Scientist: The feature that catches my eye on this target is a phenylalanine, exposed on a helix and ringed by both greasy and acidic neighbors. The protein is a calponin-homology (CH) domain-containing protein from Euthyneura, a group of snails and slugs. Here are the two chains we're discussing.
Target sequence: MAENRAKKSGLGADIEKKLEYRYDQEEAAGTMTAVMNWVNAVTAGEHEPIANQSQKELHRALRDGVMLCKLINKLLASEGKNKVSFQKKVASPFVAMGNIESYNKGAAEYGLSKEFLFQSGDLWEGRKGPFLNVINGIHSLGFLANSKGFQPAYTGQQTKLLDLE
Starting binder, 64 residues: QDEYERYFTREEVERALRFALRALRSAGGSEARFLRRRIAKARRVIARMARREAAEEGGGGEEQ

The predicted pose of the binder on its target:
Amino acid sequence: MAENRAKKSGLGADIEKKLEYRYDQEEAAGTMTAVMNWVNAVTAGEHEPIANQSQKELHRALRDGVMLCKLINKLLASEGKNKVSFQKKVASPFVAMGNIESYNKGAAEYGLSKEFLFQSGDLWEGRKGPFLNVINGIHSLGFLANSKGFQPAYTGQQTKLLDLE
Amino acid sequence: QDEYERYFTREEVERALRFALRALRSAGGSEARFLRRRIAKARRVIARMARREAAEEGGGGEEQ
């Protein structure tokens, strides 16, 4: 009970493989590239850019929540709304979780529907299947920003990601 | 609701609490508000972890 580090069920492994396949499909469709390009463009000059669209690099770049907080603060500011608080110097995973929670609060304030707010563990753990929730969240945020006229515009393709659940 | 217990050991959360308390000593405004929320969260998580660990060390569930 104290340790949940290893997978316990073959059934869980089967479900996770299906989610990983869906992740690969979205990557092939260009969604991760569109997410990377938009996040980089919105935070340009304020954060080190994401280097490539691989799951590993997206996880590394987004994991501490700092870039996401900067992203949502640009969106909030464009509507005259209060910025979320976060810590730039992330000394521990616990602080990273706080930043991720701040992002979700800001995204909700910006108008993102609750089903597109991901669990902190989806980002922190970084397993490919659950990480799709992070990508879907940013993808949906990008379309919401477009609907509000935010620039630079998100260029991702409309897909079935929003209909996963 | 407490995915924190899934991802962190008690030692890790206690370390984070110590860092946040130290940082709060020189923080103001928005940063201080953020840190106070994290401190409160860390204390709640540590308390739950301690209760869970005590229950697990009691193992056999001796009731009577």
């Amino acid at each position: 009970m104290a340790e949940n580090r290893a997978k316990k069920s073959g059934l869980g492994a089967d479900i996770e493989k299906k989610l990983e396949y869906r992740y690969d499909q979205e990557e092939a469709a260009g969604t991760m590239t569109a997410v990377m390009n938009w996040v980089n463009a919105v935070t340009a000059g304020e954060h080190e850019p994401i280097a490539n669209q691989s799951q590993k690099e997206l996880h590394r770049a987004l994991r501490d929540g700092v870039m996401l907080c900067k992203l949502i603060n640009k969106l909030l500011a464009s509507e005259g709304k209060n910025k979320v608080s976060f810590q730039k110097k992330v000394a521990s995973p616990f602080v990273a979780m706080g930043n991720i929670e701040s992002y979700n609060k800001g995204a909700a304030e910006y108008g993102l529907s609750k089903e597109f707010l991901f669990q902190s563990g989806d980002l922190w753990e970084g397993r490919k299947g659950p990480f799709l929730n992070v990508i879907n969240g940013i993808h949906s945020l990008g379309f919401l920003a477009n609907s509000k006229g935010f620039q630079p515009a998100y260029t991702g393709q409309q897909t079935k990601l929003l209909d996963l659940e | 609701q407490d995915e924190y217990e899934r991802y962190f050991t008690r030692e890790e959360v206690e370390r984070a609490l110590r860092f946040a308390l130290r940082a709060l000593r020189s923080a103001g405004g928005s940063e201080a508000r953020f840190l106070r929320r994290r401190i409160a969260k860390a204390r709640r998580v540590i308390a739950r972890m301690a209760r869970r660990e005590a229950a697990e060390e009691g193992g056999g569930g001796e009731e009577q």

Colleague: That phenylalanine is F94 of the target. In the starting model, the binder's Y4, F8, A16, R38, K41 and A42 all rest against it. Nearby, the target offers P93 and M97 as further nonpolar surface, E101 and E125 as negative charges, and a loop through S85 and Q87. One caution: the structures are predicted, and the verdicts on binding are computed from them, not measured.

Scientist: Start with R38, on the binder's third helix. It touches F94 and G98, hydrogen-bonds to F94's backbone and forms a salt bridge with E101. What would you expect if R38M were applied to the binder and then tested against the target?

Colleague: Expect stronger binding, probably; the prediction shows a plain gain. M38 loses the hydrogen bond and the salt bridge but keeps its contact with F94 and G98. An uncharged, flexible side chain may simply suit that greasy patch better. The binder's K41 also picks up a salt bridge with E101, so the acid still has a partner. M38 is carried forward.

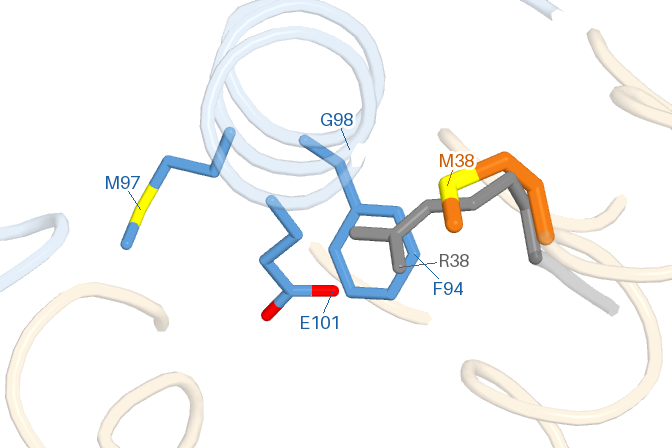
R38M close up, with the old side chain in gray, the new one in orange, and the target's F94, M97, G98 and E101 in blue. Dashes in these pictures mark polar contacts in a single prediction; the discussion ignores those that don't recur across predictions.

Scientist: The next step combines F8W, V13A and A16L. F8 sits in a loop against P93, F94 and M97, while V13 and A16 on helix 2 both touch F94. Is the interaction with the target likely to be reinforced by these three?

Colleague: No, likely undermined, and by a wide margin in the prediction. The model can't place the variant reliably, so there are no new contacts to read. Two larger side chains and one smaller one may disturb the fit around F94, but the three can't be separated here. The best design so far keeps F8, V13 and A16.

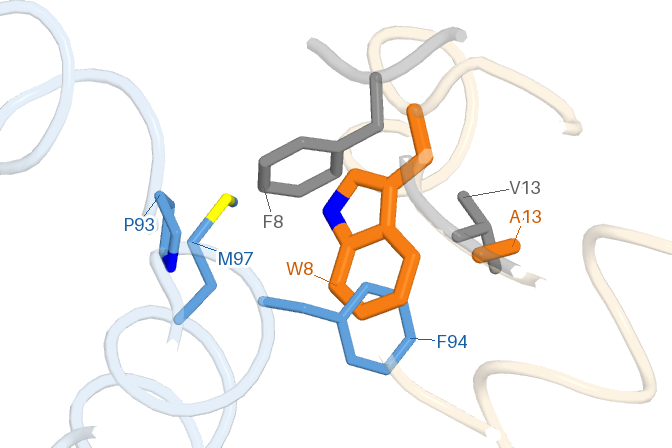
F8W and V13A, with the variant laid onto the earlier design's pose, near the target's P93, F94 and M97.

Scientist: Back to position 38, with M38F. Claim: this variant and the best design so far bind the target about equally. True or false?

Colleague: False; the variant is predicted to bind much worse. M38 lies along F94 and G98, and with phenylalanine there the model no longer settles on a dependable arrangement. The aromatic ring is bulkier and stiffer than methionine, which may be too much for this spot. M38 stays.

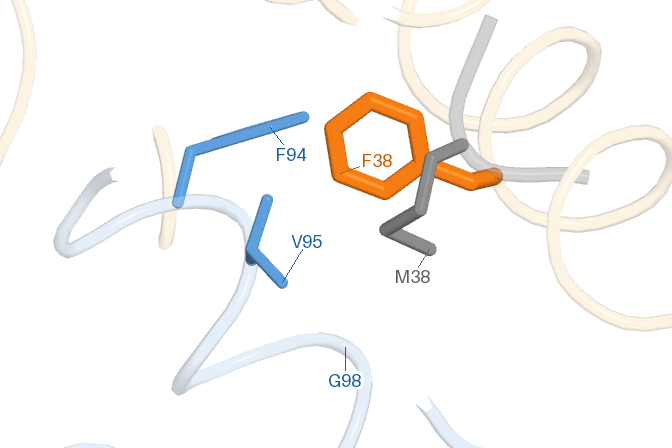
M38F, with the target's F94, V95 and G98.

Scientist: Then consider M38R with A47E. The first restores the original arginine; the second is on helix 3, where A47 has no steady contact with the target. Assuming this variant were built, would it beat the best design so far?

Colleague: Probably not; it is predicted to fall short. R38 recovers its hydrogen bond to F94's backbone and its salt bridge with E101. Meanwhile, the binder's R37 loses its own salt bridge with E101, and both Y4 and R37 lose hydrogen bonds to G98's backbone. Perhaps two arginines are competing for one acid. E47 touches nothing, though its share can't be ruled out. We continue with M38 and A47.

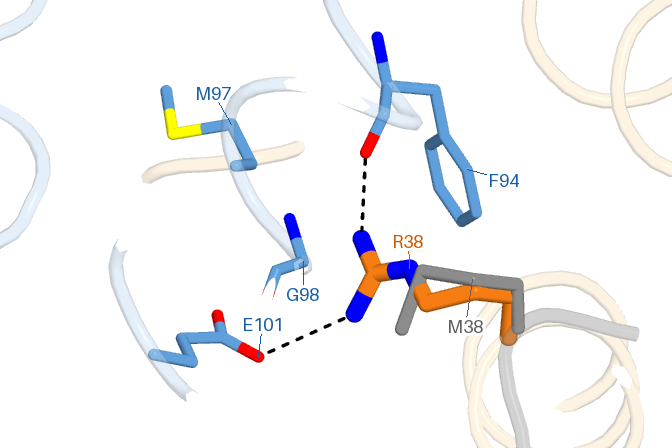
M38R, with the target's F94, M97, G98 and E101.

Scientist: Next step: V13A plus L35F. V13 meets F94, and L35, on helix 3, only grazes Q87. Is predicted binding lower or higher afterward?

Colleague: Lower, by a plain step. The contacts don't explain it: A13 still meets F94, F35 makes fuller contact with Q87, and the binder's F8 and F19 gain contacts with W124 and V95. M38 does trade G98 for V95, a small sign of rearrangement. Neither substitution can be blamed alone, and neither is kept.

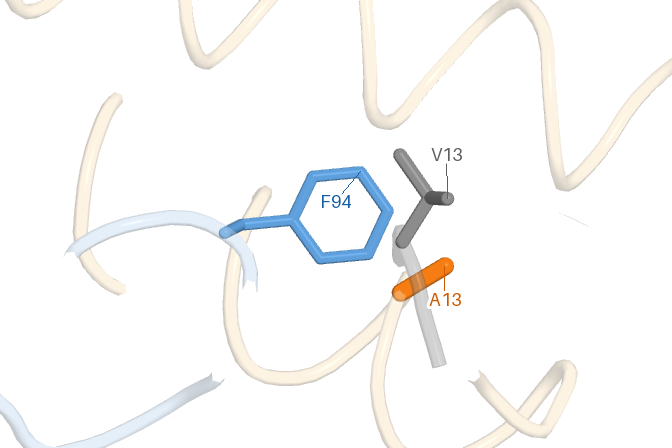
V13A, with the target's F94.

Scientist: R37 looks busy. It hydrogen-bonds to G98's backbone and to S102, and forms a salt bridge with E101, though it also sits near the like-charged K105. What would you expect from R37N?

Colleague: Expect weaker binding, likely, as the prediction drops plainly. N37 makes no steady contact with the target at all. Asparagine is shorter and uncharged, so it probably can't reach what arginine reached. Y4's hydrogen bond to G98's backbone goes too. R37 remains.

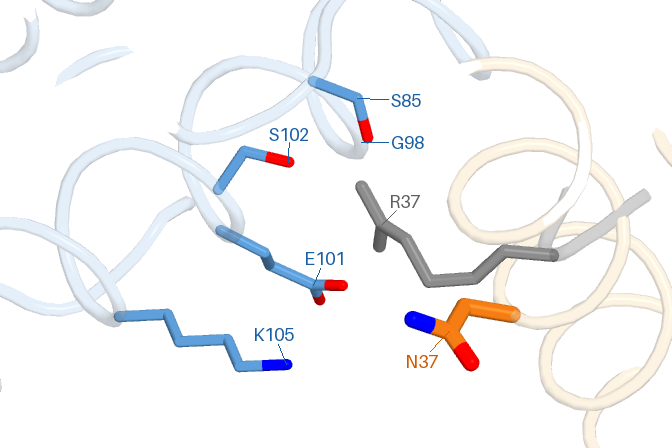
R37N, with the target's S85, G98, E101, S102 and K105.

Scientist: F8 again, alone this time: F8Y. Is the interaction with the target likely to be reinforced by one added hydroxyl?

Colleague: No, likely undermined, and the predicted loss is large. The model gives no trustworthy placement for the variant. F8 is surrounded by P93, F94 and M97, all nonpolar, so a polar group is probably unwelcome there. The design keeps its phenylalanine.

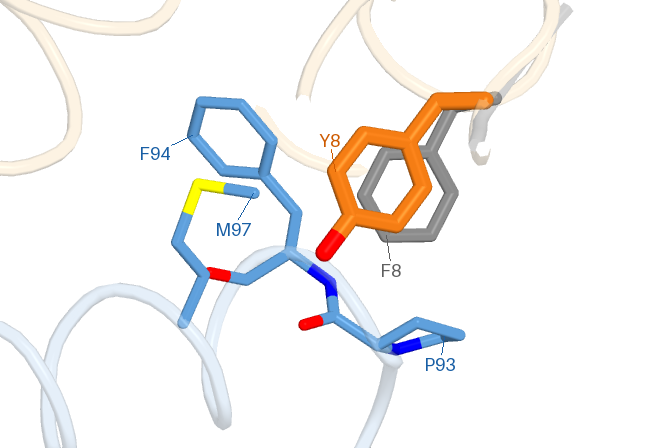
F8Y, with the target's P93, F94 and M97.

Scientist: Now E3A with R37Y. E3, on helix 1, has no steady contact in the current model, while R37 has the contacts we just went through. Claim: this variant and the best design so far bind about equally. True or false?

Colleague: False; the variant is predicted to bind far better. Y37 gives up the salt bridge and the bonds to G98 and S102, but hydrogen-bonds to E101. Unlike asparagine, tyrosine is long enough to reach that acid, and it puts no positive charge near K105. The binder's S30 also gains a hydrogen bond to S85. A3 still touches nothing, though the pair was only tested together. Both go forward.

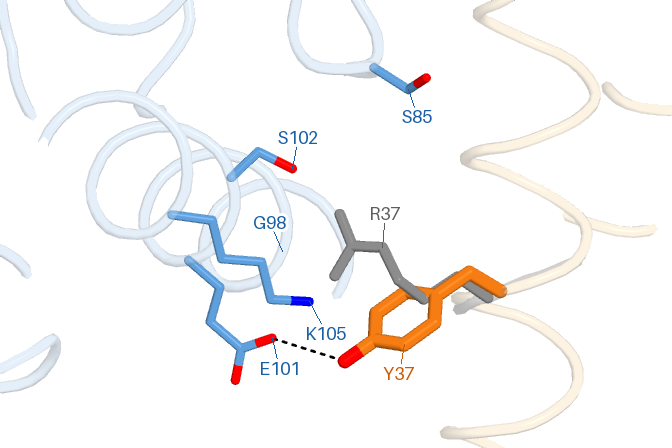
R37Y, with the target's S85, G98, E101, S102 and K105.

Scientist: The next step pairs A16Q with E31A. A16 is against F94; E31, on helix 3, is against Q87. Would this variant beat the best design so far?

Colleague: Probably not; it is predicted to fall far short. Q16 does gain a hydrogen bond to S92 while staying on F94, but A31 is too small to do much with Q87. Elsewhere, Y4 loses its bond to E101, Y7 its contact with W124, and S30 its bond to S85. One new polar contact apparently doesn't repay all that. A16 and E31 stay.

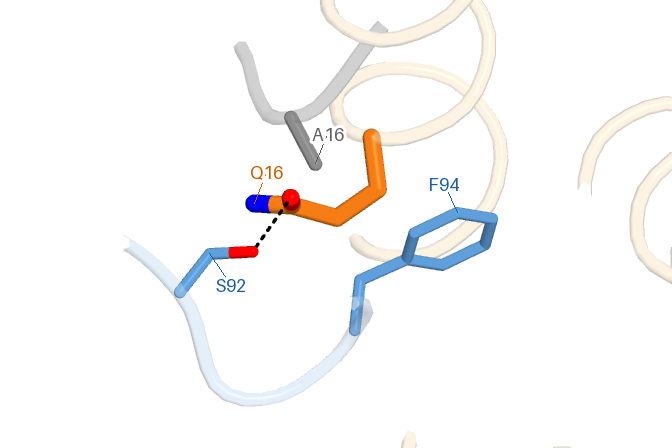
A16Q, with the target's S92 and F94.

Scientist: E12, on helix 2, has no steady contact with the target. After E12T, is predicted binding lower or higher?

Colleague: Lower, and by a lot. T12 makes no steady contact either, so the direct contacts don't explain it. The losses are at a distance: Y7's hydrogen bond to E125, S30's to S85, and F34's contact with N99. The effect looks indirect, and E12 is retained.

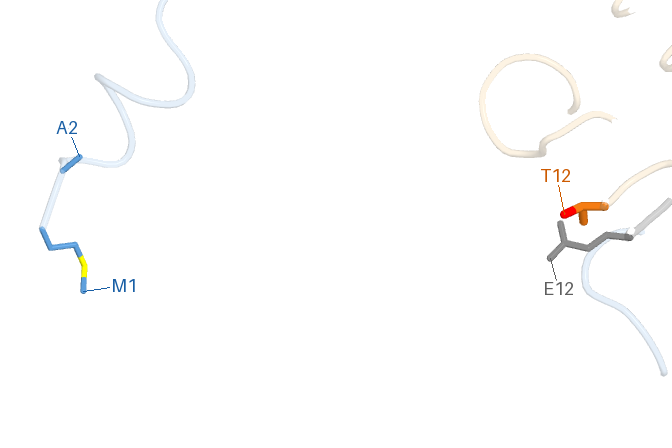
E12T, with the target's M1 and A2.

Scientist: Then A23E and F34L. A23 only skims Q87 from helix 2, while F34 on helix 3 covers S85, F86, Q87, V95, G98 and N99. What would you expect?

Colleague: Expect much weaker binding, likely. The predicted pose is no longer reliable. Leucine is smaller than phenylalanine and lacks its flat ring, so it may not cover that broad surface, but A23E came along and could share the blame. Both original residues stay.

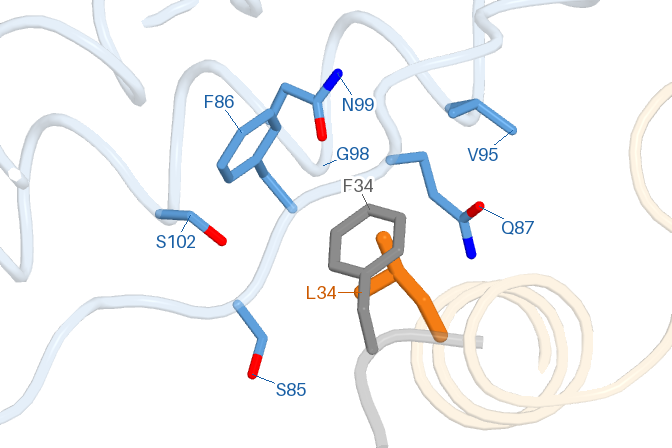
F34L, with the target's S85, F86, Q87, V95, G98, N99 and S102.

Scientist: Next, R6K with K41L. R6, on helix 1, is loosely placed near the target's R5, and K41 leans on F94. Is the interaction likely to be reinforced?

Colleague: No, likely undermined, with a large predicted drop. K6 actually forms a salt bridge with E125, and L41 still touches F94. However, leucine gives up a positive charge in an area that holds E101, which may matter, and Y4 loses its hydrogen bond to G98's backbone. The two aren't separated. R6 and K41 stay.

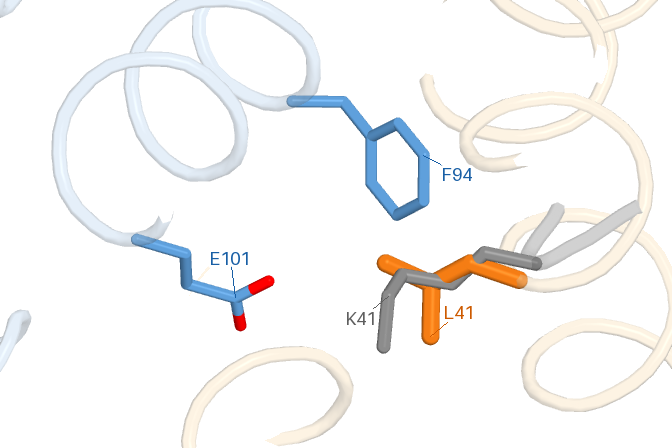
K41L, with the target's F94 and E101.

Scientist: Now three together: F19Q, A23D and A40V. F19 touches A91, A23 is at the edge of Q87, and A40, on helix 3, has no steady contact. Claim: the variant and the best design so far bind about equally. True or false?

Colleague: False; the variant is predicted to bind better, a plain gain. Q19 keeps the contact with A91, and D23 now hydrogen-bonds to Q87, a sensible match of polar groups. R6 gains a salt bridge with E125. V40 still touches nothing, and no single substitution can claim the credit. All three are carried forward.

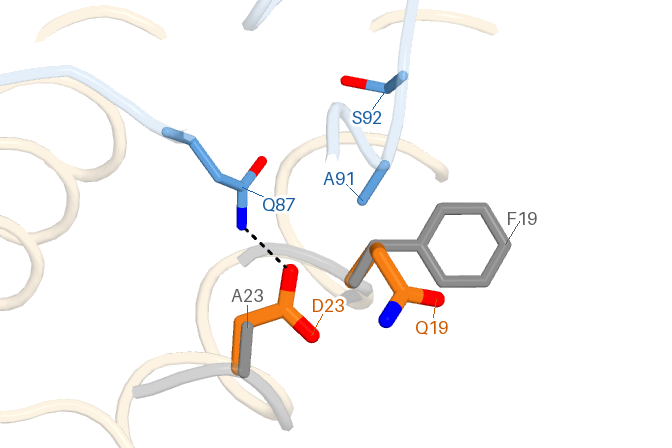
F19Q and A23D, with the target's Q87, A91 and S92.

Scientist: The following step is R6L, E31D and L35D. R6 now pairs with E125, E31 hydrogen-bonds to Q87, and L35 is only marginally near Q87. Would this variant beat the best design so far?

Colleague: Probably not; the prediction falls a long way. L6 has no charge to offer E125 and makes no steady contact. D31, one carbon shorter than glutamate, loses the hydrogen bond to Q87, and so does D23. D35 gains nothing. The three losses can't be ranked, and none of the substitutions is kept.

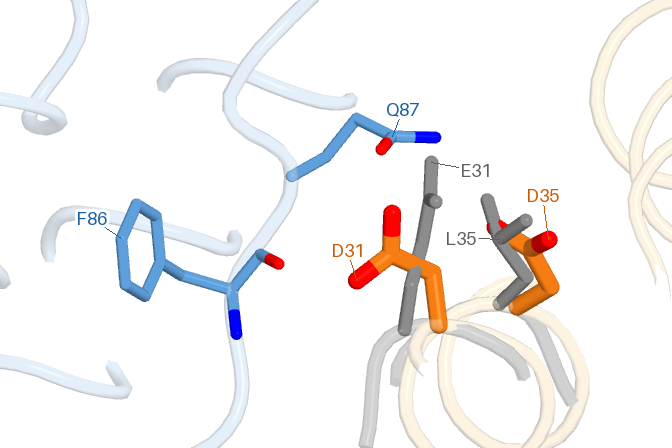
E31D and L35D, with the target's F86 and Q87.

Scientist: F8L, then, by itself. F8 now reaches W124 as well as P93, F94 and M97. Is predicted binding lower or higher?

Colleague: Lower, by a large margin. The binder shifts in the model, and L8 ends up against I15, K18 and L19 of the target instead. Leucine is nonpolar but not aromatic, so greasiness alone seems not to hold this position. F8 stays.

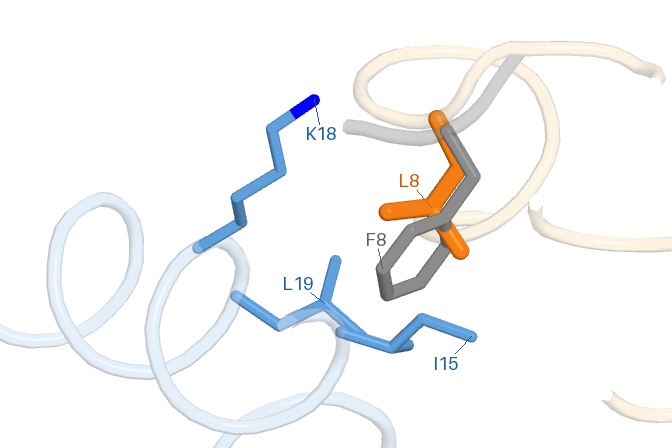
F8L, with the old binder laid onto the new pose, near the target's I15, K18 and L19.

Scientist: And A20V, on helix 2, where alanine has no steady contact? What would you expect?

Colleague: Expect roughly unchanged binding. V20 only brushes V95, and the salt bridge between R6 and E125 disappears from the model. A slight touch gained and a surface charge pair lost may about cancel. With no predicted advantage, A20 stays.

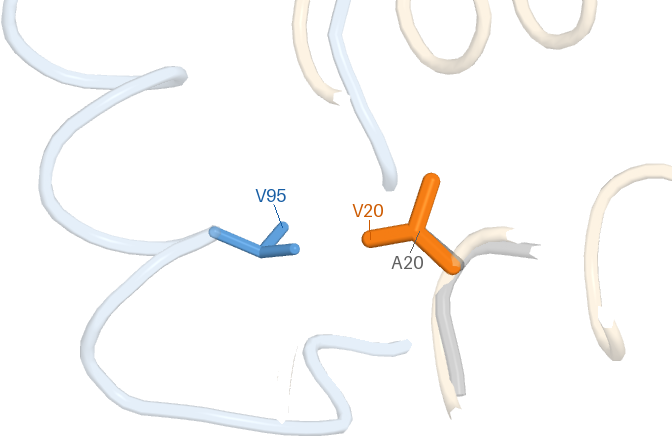
A20V, with the target's V95.

Scientist: Next come E31M, Y37H and A42V. E31 bonds to Q87, Y37 is now only lightly in touch with E101, and A42 sits on F94. Is the interaction likely to be reinforced?

Colleague: No, likely undermined, and severely. The model can't settle on a pose. Methionine can't replace the charged group that meets Q87, and valine adds bulk beside F94; either may contribute, as may the histidine. E31, Y37 and A42 all stay.

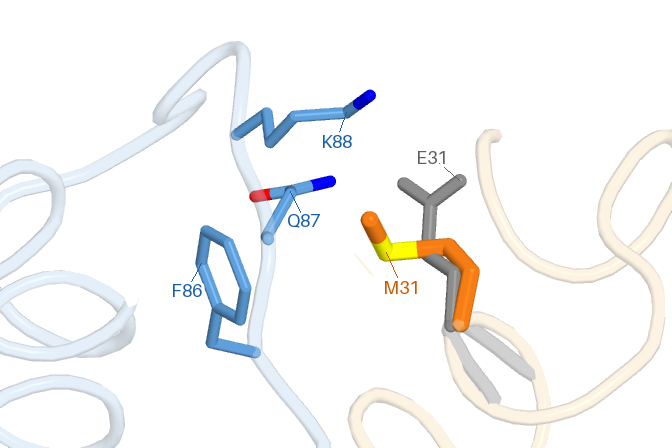
E31M, with the variant laid onto the earlier design's pose, near the target's F86, Q87 and K88.

Scientist: So which design stands at the end, and what does it carry?

Colleague: The one that took on F19Q, A23D and A40V, on top of R38M, E3A and R37Y. It is predicted to bind far better than the starting design.
Best design overall: QDAYERYFTREEVERALRQALRDLRSAGGSEARFLRYMIVKARRVIARMARREAAEEGGGGEEQ

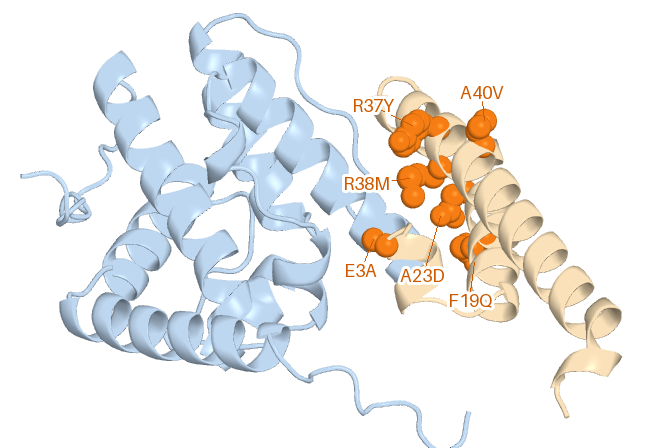
The whole final complex, with the target in pale blue, the binder in pale orange, and the side chains that differ from the start as orange spheres.

Scientist: What does this target want from a binder, then?

Colleague: The predictions favor a nonpolar center on F94 with polar partners around it. Position 8 wants phenylalanine: tyrosine and leucine each cost a lot alone, and tryptophan failed in company. Position 38 favors methionine over arginine or phenylalanine. Position 34 probably needs its broad aromatic ring, though leucine was tried only alongside A23E.

Around the edge, position 37 should reach E101; tyrosine does, asparagine doesn't. Glutamate at 31 suits Q87, and alanine, aspartate and methionine all appeared in losing combinations. Aspartate at 23 looks helpful beside Q87, and positive charges at 6 and 41 suit E125 and E101, all with the doubt that comes from grouped substitutions.

As for what to avoid, be wary of enlarging the small alanines at 16 and 42 against F94, since each attempt was part of a large predicted loss. Don't assume that more contacts mean tighter binding, either. And don't treat a residue as free to change because it touches nothing: E12T alone was predicted to be costly.